Researcher: The target is bacterial 2-amino-4-hydroxy-6-hydroxymethyldihydropteridine pyrophosphokinase: MNLVYIGLGSNMDDRARNIRTAIEHMRNSKGLKVLRVSSFYRTEPMGYEDQDWFLNAAAEVSSSLLPLQVLDLLQSIEQKMERSTPIKWGPRNIDLDILFFGDKIVEEPDLTIPHPLVEQRRFVLEPLAELAPNGIHPIHQKTFQELLDELGTAQKVEKIQGDS

The starting design is a 78-residue minibinder: MGWSAFILPTRDGRPILLVARSDRDMIRLARRAGFTAAEIARAESFPFLGERFSSPEEIERAEREGREELAAYERSQR

Folding the sequences together gives this model.
Amino acid sequence: MNLVYIGLGSNMDDRARNIRTAIEHMRNSKGLKVLRVSSFYRTEPMGYEDQDWFLNAAAEVSSSLLPLQVLDLLQSIEQKMERSTPIKWGPRNIDLDILFFGDKIVEEPDLTIPHPLVEQRRFVLEPLAELAPNGIHPIHQKTFQELLDELGTAQKVEKIQGDS
Amino acid sequence: MGWSAFILPTRDGRPILLVARSDRDMIRLARRAGFTAAEIARAESFPFLGERFSSPEEIERAEREGREELAAYERSQR
């Protein structure tokens, strides 16, 4: 059994419902056990007044599956939630990413763990540090809280009340 | 819409604008072109294609040009 952190994001329709639906799919999956889900966080890109916003969360799950099996499972959930006529470059209902898989380092052509963009994205580190402030990035050997503190507050990220 | 445009830093200092469907697609394309995970970690991402492009044709052109630049960069690193 491995402790896995999964990033969830949605930028269309009822974003909170999309995230909750993805979590429910994970709960119904064999080989994963959802342990905790973070608060939801809203992100607005800097410099634009009418930009679509994102809602993000993180999930802490226990996995008996291998990293590539978890990837396949997350991709299947994304597919189930995809619109029947997707727009090639349009918004998607849900994005699911493996952020960490225990202390493993995976560098396959189609899978990179830890997710290489984690430490530059406040909308990932905020929910991650909420769940596991003392969790360790296996490459940088820093806690998730330390990574969040180092990133600073230039990126606008707001915790949403009442989500879970 | 979404985070579908990325600026990849390069060893020669000429960044590559890559249009990709997702983080996962961007990472796959960059890894195949010889970028390391550490180099990808420095990519800048943009959440909305509408911020950078005004038409599907511009997006298709940027996608093609970005892949051509990746291929050229890969060749220059051999």
């Amino acid at each position: 059994m491995n402790l896995v952190y999964i990033g969830l994001g949605s930028n269309m329709d009822d974003r909170a419902r999309n995230i909750r639906t993805a979590i429910e799919h994970m709960r119904n999956s064999k080989g994963l056990k959802v342990l905790r889900v973070s608060s939801f966080y809203r992100t607005e890109p800097m410099g634009y007044e009418d930009q679509d916003w994102f809602l993000n969360a993180a999930a802490e799950v226990s996995s008996s599956l291998l990293p590539l099996q978890v990837l396949d499972l997350l991709q299947s959930i994304e597919q189930k939630m995809e619109r029947s006529t997707p727009i090639k470059w349009g918004p998607r209902n849900i994005d699911l990413d493996i952020l960490f898989f225990g202390d493993k380092i995976v560098e396959e052509p189609d899978l990179t763990i830890p997710h290489p963009l984690v430490e530059q994205r406040r909308f990932v580190l905020e929910p991650l540090a909420e769940l596991a402030p003392n969790g360790i990035h296996p490459i940088h050997q820093k806690t998730f809280q330390e990574l969040l503190d180092e990133l600073g507050t230039a990126q606008k990220v707001e915790k949403i009340q009442g989500d879970s | 819409m979404g985070w579908s445009a990325f600026i990849l830093p390069t060893r020669d200092g000429r960044p590559i604008l890559l249009v990709a469907r997702s983080d996962r697609d961007m990472i796959r394309l960059a890894r195949r072109a010889g970028f390391t995970a550490a180099e990808i970690a420095r990519a800048e991402s943009f959440p909305f294609l509408g911020e950078r492009f005004s038409s599907p044709e511009e997006i298709e052109r940027a996608e093609r040009e970005g892949r051509e630049e990746l291929a050229a960069y890969e060749r220059s690193q051999r």

Where does it sit?

Modeller: Its first helix meets target H115, P116, R121 and the acidic E78, E107 and D110. Binder loop residues P47 and F48 lie against target F54, and the third helix touches target W89. All structures here are computed, as is every verdict on whether a change helps, hurts or preserves binding. Each mutant is compared with the reference, the best design so far.

Researcher: What happens with D23V+E60L in the binder?

Modeller: The result is a large predicted loss. In the reference, D23 on the first helix hydrogen-bonds to target H115 and forms a salt bridge with R121, despite the like charge of nearby D97. Valine can make neither bond. Binder E60, on the third helix, only grazes target W89, so I suspect D23V matters more, but the mutant has no reliable pose to inspect.

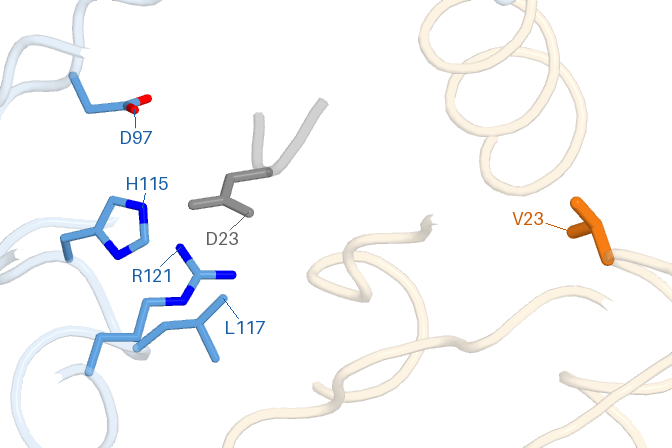
D23V overlaid near target D97, H115, L117 and R121, with the old side chain gray, the new one orange and target residues blue. The close-ups each come from a single predicted structure, whose polar contacts are dashed; the discussion ignores those that don't recur across predictions.

Researcher: And G50S+R67A?

Modeller: Predicted affinity is higher, and this becomes the reference. The binder's loop glycine had no lasting contact, whereas serine brushes target D50 and D52. Position 67, on the third helix, has none before or after. Binder M1 also gains a backbone hydrogen bond to target N11, while F48 loses target P45. The small polar serine may suit that acidic loop, but neither change is tested alone.

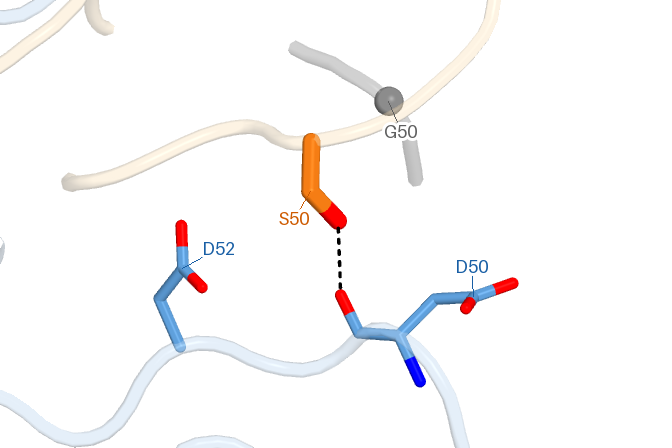
G50S beside target D50 and D52.

Researcher: What about A20I+D23L?

Modeller: Predicted binding is sharply reduced, and no dependable pose emerges. Leucine cannot reproduce the bonds from D23 to target H115 and R121. Binder A20, on the second strand, only skims target W89, and the bulkier isoleucine could cause trouble of its own.

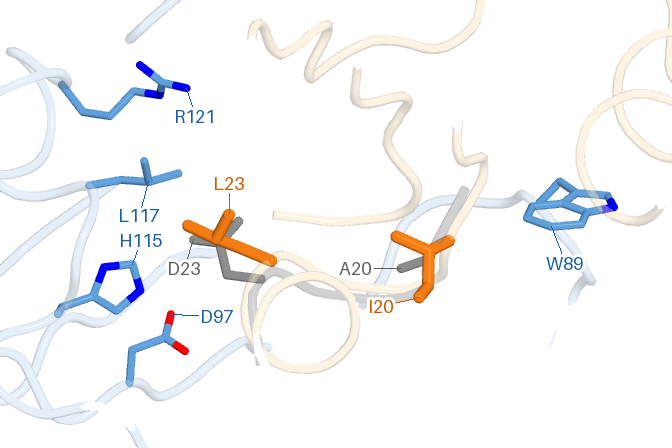
D23L and A20I with target W89, D97, H115, L117 and R121.

Researcher: How does W3R+A43S fare?

Modeller: It gives a predicted gain and becomes the reference, keeping G50S+R67A. Both changes lie in binder loops. W3 rested on target W89, a contact arginine gives up, and serine keeps alanine's backbone hydrogen bond to target Q120. Neither obviously explains the gain. Binder M1 now packs against target F54 and bonds through its backbone to D95, so the N-terminus may settle better, although a few contacts disappear elsewhere.

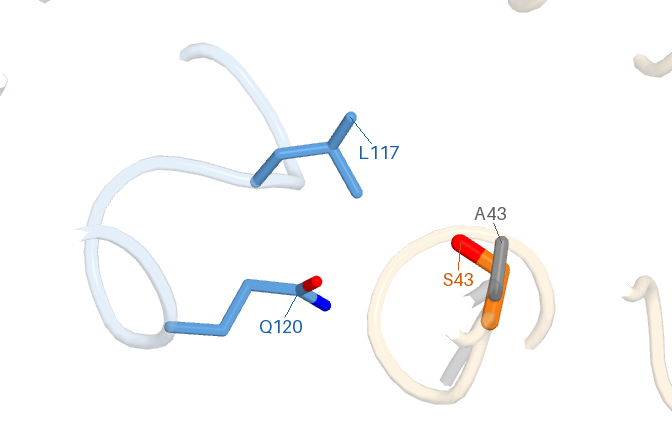
A43S near target L117 and Q120.

Researcher: What does F6W+D23Q do?

Modeller: The pair is predicted to be strongly deleterious. Glutamine still hydrogen-bonds to target H115 and adds packing on L117, but has no charge for the salt bridge with R121. On the binder's first strand, tryptophan loses the faint contacts F6 had with target L117 and R121. A bond to the histidine apparently isn't enough here.

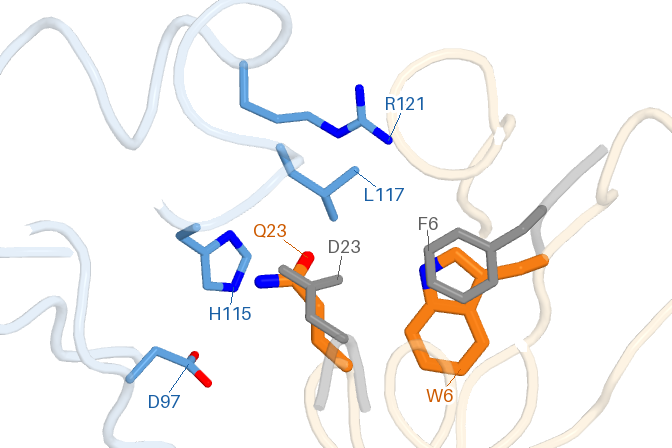
D23Q and F6W with target D97, H115, L117 and R121.

Researcher: And A41N+F48Y?

Modeller: Predicted affinity is much lower. Binder F48 nestles against target T43, E44, P45, D52, W53 and F54. Tyrosine hydrogen-bonds to the D52 backbone but loses T43, E44 and W53, perhaps because its hydroxyl needs extra room. On the binder's second helix, asparagine trades alanine's packing on target P116 for a bond to that residue's backbone. The new hydrogen bonds seem not to repay the lost packing.

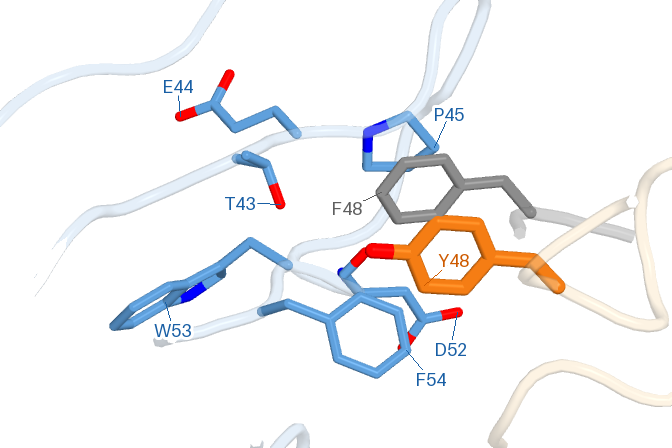
F48Y among target T43, E44, P45, D52, W53 and F54.

Researcher: What comes of R31E+A41V?

Modeller: There is a large predicted loss, with no trustworthy pose. Binder R31, on the first helix, forms a salt bridge with target E107 and hydrogen-bonds to its backbone. Glutamate would put like charges together. Valine may also crowd the spot where binder A41 meets target P116 and Q120.

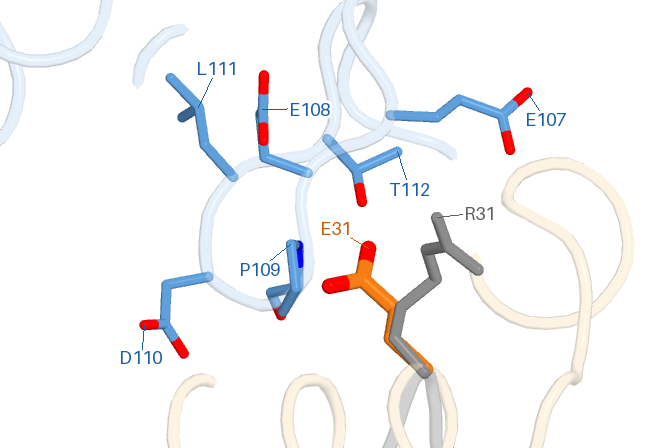
R31E overlaid on the target stretch from E107 to T112.

Researcher: How about G2E+P47N?

Modeller: Predicted binding is reduced. Binder G2 only brushed target N11. Glutamate reaches target F54, R92 and D95, but that brings its negative charge close to D95, and binder M1 loses its contacts with F54 and D95. Asparagine barely reaches target F54, where the loop proline packed. Repulsion and poorer packing could both contribute.

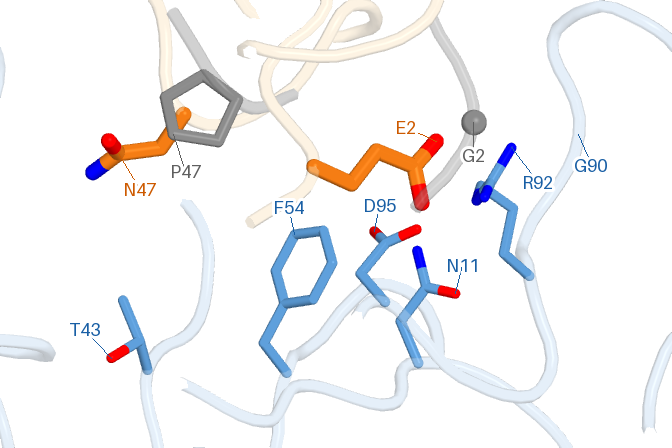
G2E and P47N in an overlay with target N11, F54, R92 and D95.

Researcher: And R32T+F48V?

Modeller: Predicted affinity falls a long way. Valine keeps none of the contacts of binder F48, presumably being too short to fill the ring's place. On the first helix, R32 has no steady partner in the reference, and threonine just grazes target P109. The missing ring is the likelier cause.

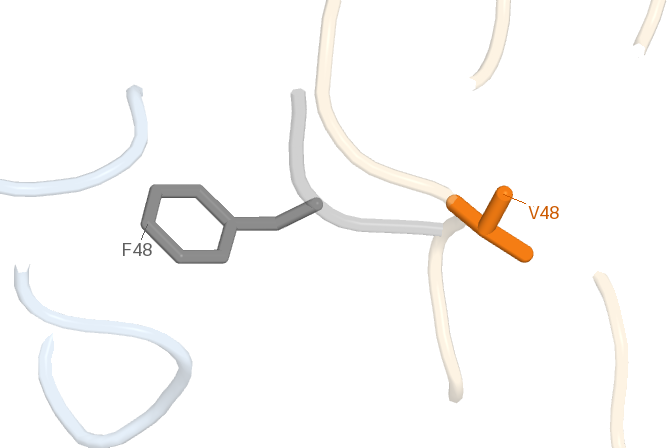
F48V in overlay, with no target residue close enough to draw.

Researcher: What happens with S45Q+F48N?

Modeller: These changes are predicted to be highly deleterious. Asparagine leaves the patch the phenylalanine occupied and only skims target M46 and Y48. A small amide is probably a poor substitute for a broad nonpolar ring. On the binder's third strand, glutamine hydrogen-bonds to target R121, where serine bonded to Q120.

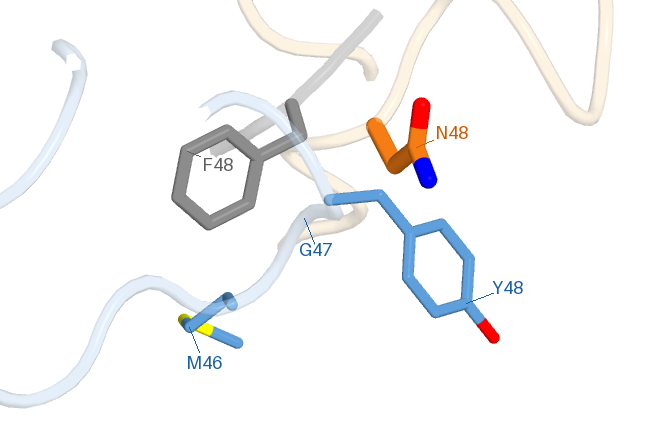
F48N in an overlay with target M46, G47 and Y48.

Researcher: What about A37D+F48Y?

Modeller: Predicted binding is greatly reduced, and the pose is too uncertain to read. Binder A37, on the second helix, sits against target E107, so aspartate would probably be repelled. The tyrosine may again disturb the fit around target P45 and F54.

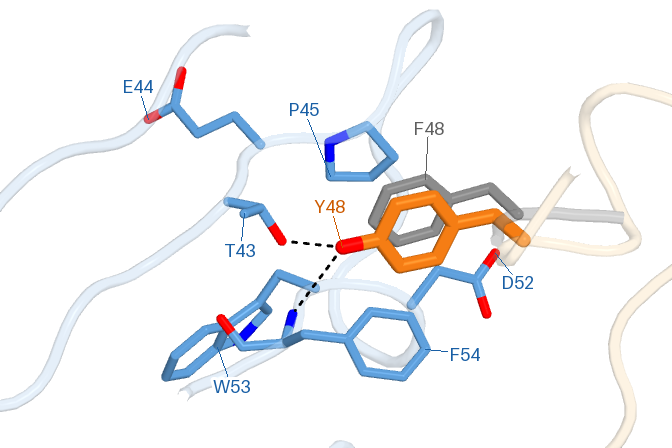
F48Y with target T43, E44, P45, D52, W53 and F54.

Researcher: How does D23N+R32Q do?

Modeller: The predicted loss is large. Asparagine hydrogen-bonds to target R121 and packs on L117, but both the salt bridge and the H115 contacts are gone. Binder position 32 has no steady contact either way. Since asparagine is nearly aspartate's shape, this points to a need for the charge, though every D23 change comes with a second one.

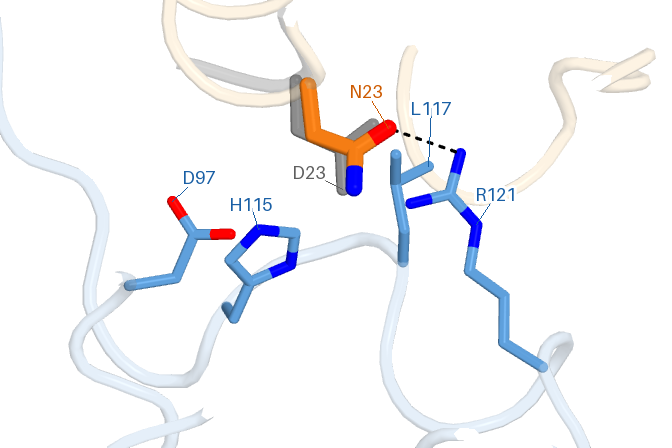
D23N near target D97, H115, L117 and R121.

Researcher: And R31Y+F48E?

Modeller: Predicted affinity is far lower, with no credible pose. Tyrosine cannot replace the salt bridge from binder R31 to target E107. Glutamate removes the F48 ring and would put a negative charge near target E44 and D52. Either could account for it.

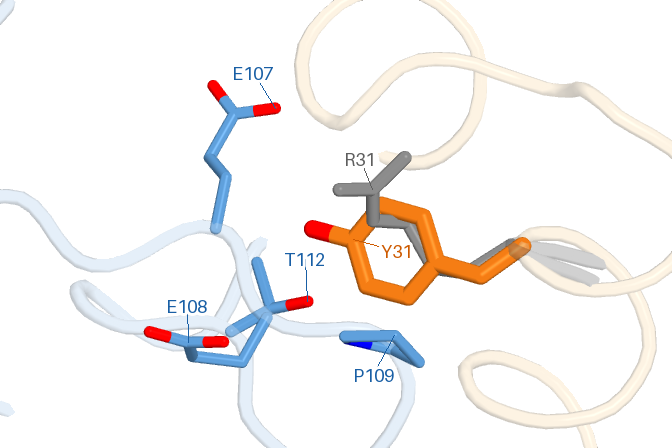
R31Y overlaid near target E107, E108, P109 and T112.

Researcher: What does F48Y+E51A give?

Modeller: It is predicted to be deleterious. The binder's tyrosine packs only on target N11 and F54. Alanine gives up the contacts of loop residue E51, which leaned on target P45 and hydrogen-bonded to the M46 backbone. The drop is smaller than in the earlier F48Y mutants, hinting that A41N and A37D carried costs of their own.

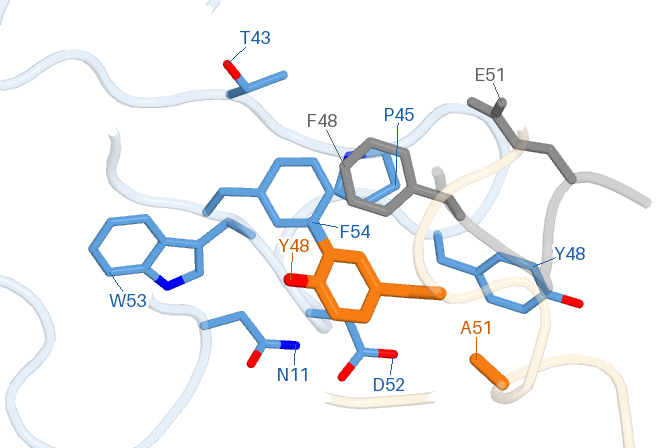
F48Y and E51A with target N11, P45, Y48, D52 and F54.

Researcher: And P47Y+F48I?

Modeller: Predicted binding is reduced. Isoleucine makes no lasting contact, while the new tyrosine packs on target P45 and F54, possibly standing in for part of the lost ring. The binder also shifts, with its M1 moving to target G7, L8 and D97, so the effects are hard to separate.

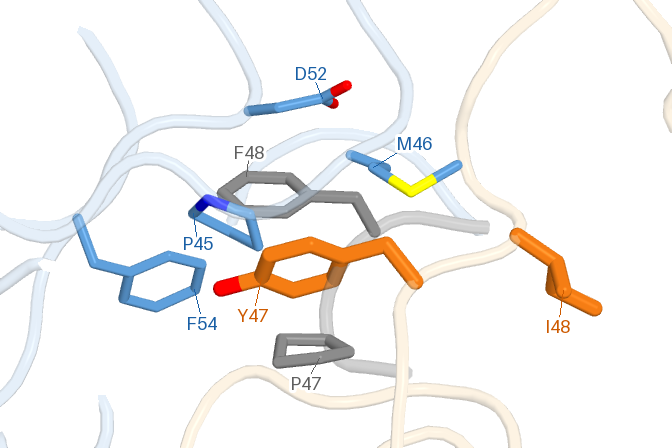
F48I and P47Y in an overlay with target P45, M46, D52 and F54.

Researcher: Which design is best overall?

Modeller: The one carrying W3R+A43S+G50S+R67A, with a large predicted gain over the start and a confidently modelled interface. Its sequence is: MGRSAFILPTRDGRPILLVARSDRDMIRLARRAGFTAAEIARSESFPFLSERFSSPEEIERAEREGAEELAAYERSQR

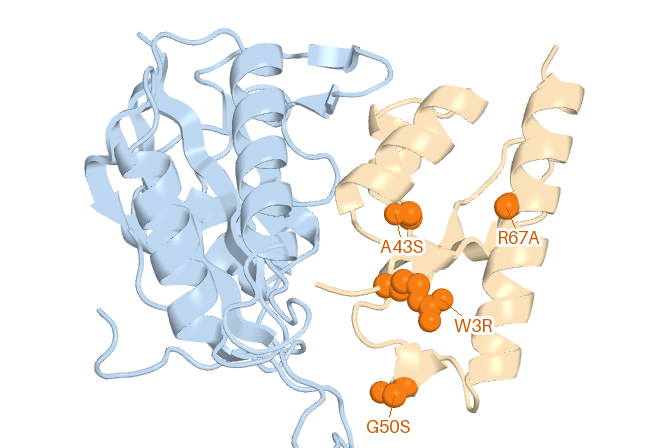
The final complex, with the target pale blue, the binder pale orange and side chains that differ from the start as orange spheres.

Researcher: So what does this target want from a binder?

Modeller: The predictions favor aspartate at binder position 23, bridging target H115 and R121, and phenylalanine at 48, fitted among target T43 to P45 and D52 to F54. They favor arginine at 31, facing target E107, and alanines at 37 and 41, against target E107 and P116. Binder R24, paired with target E78 and D97, and I27 and I40, on target P116, also carry the interface, though none is varied.

Around the edge, the favored design has binder M1 and P47 on target F54, S50 bonded to target D52, and E51 on target P45. The predictions argue against neutral residues at 23, replacing the phenylalanine at 48 even with tyrosine, and new acids beside target D95 or E107. Because the changes all come in pairs, each single-position preference remains an inference.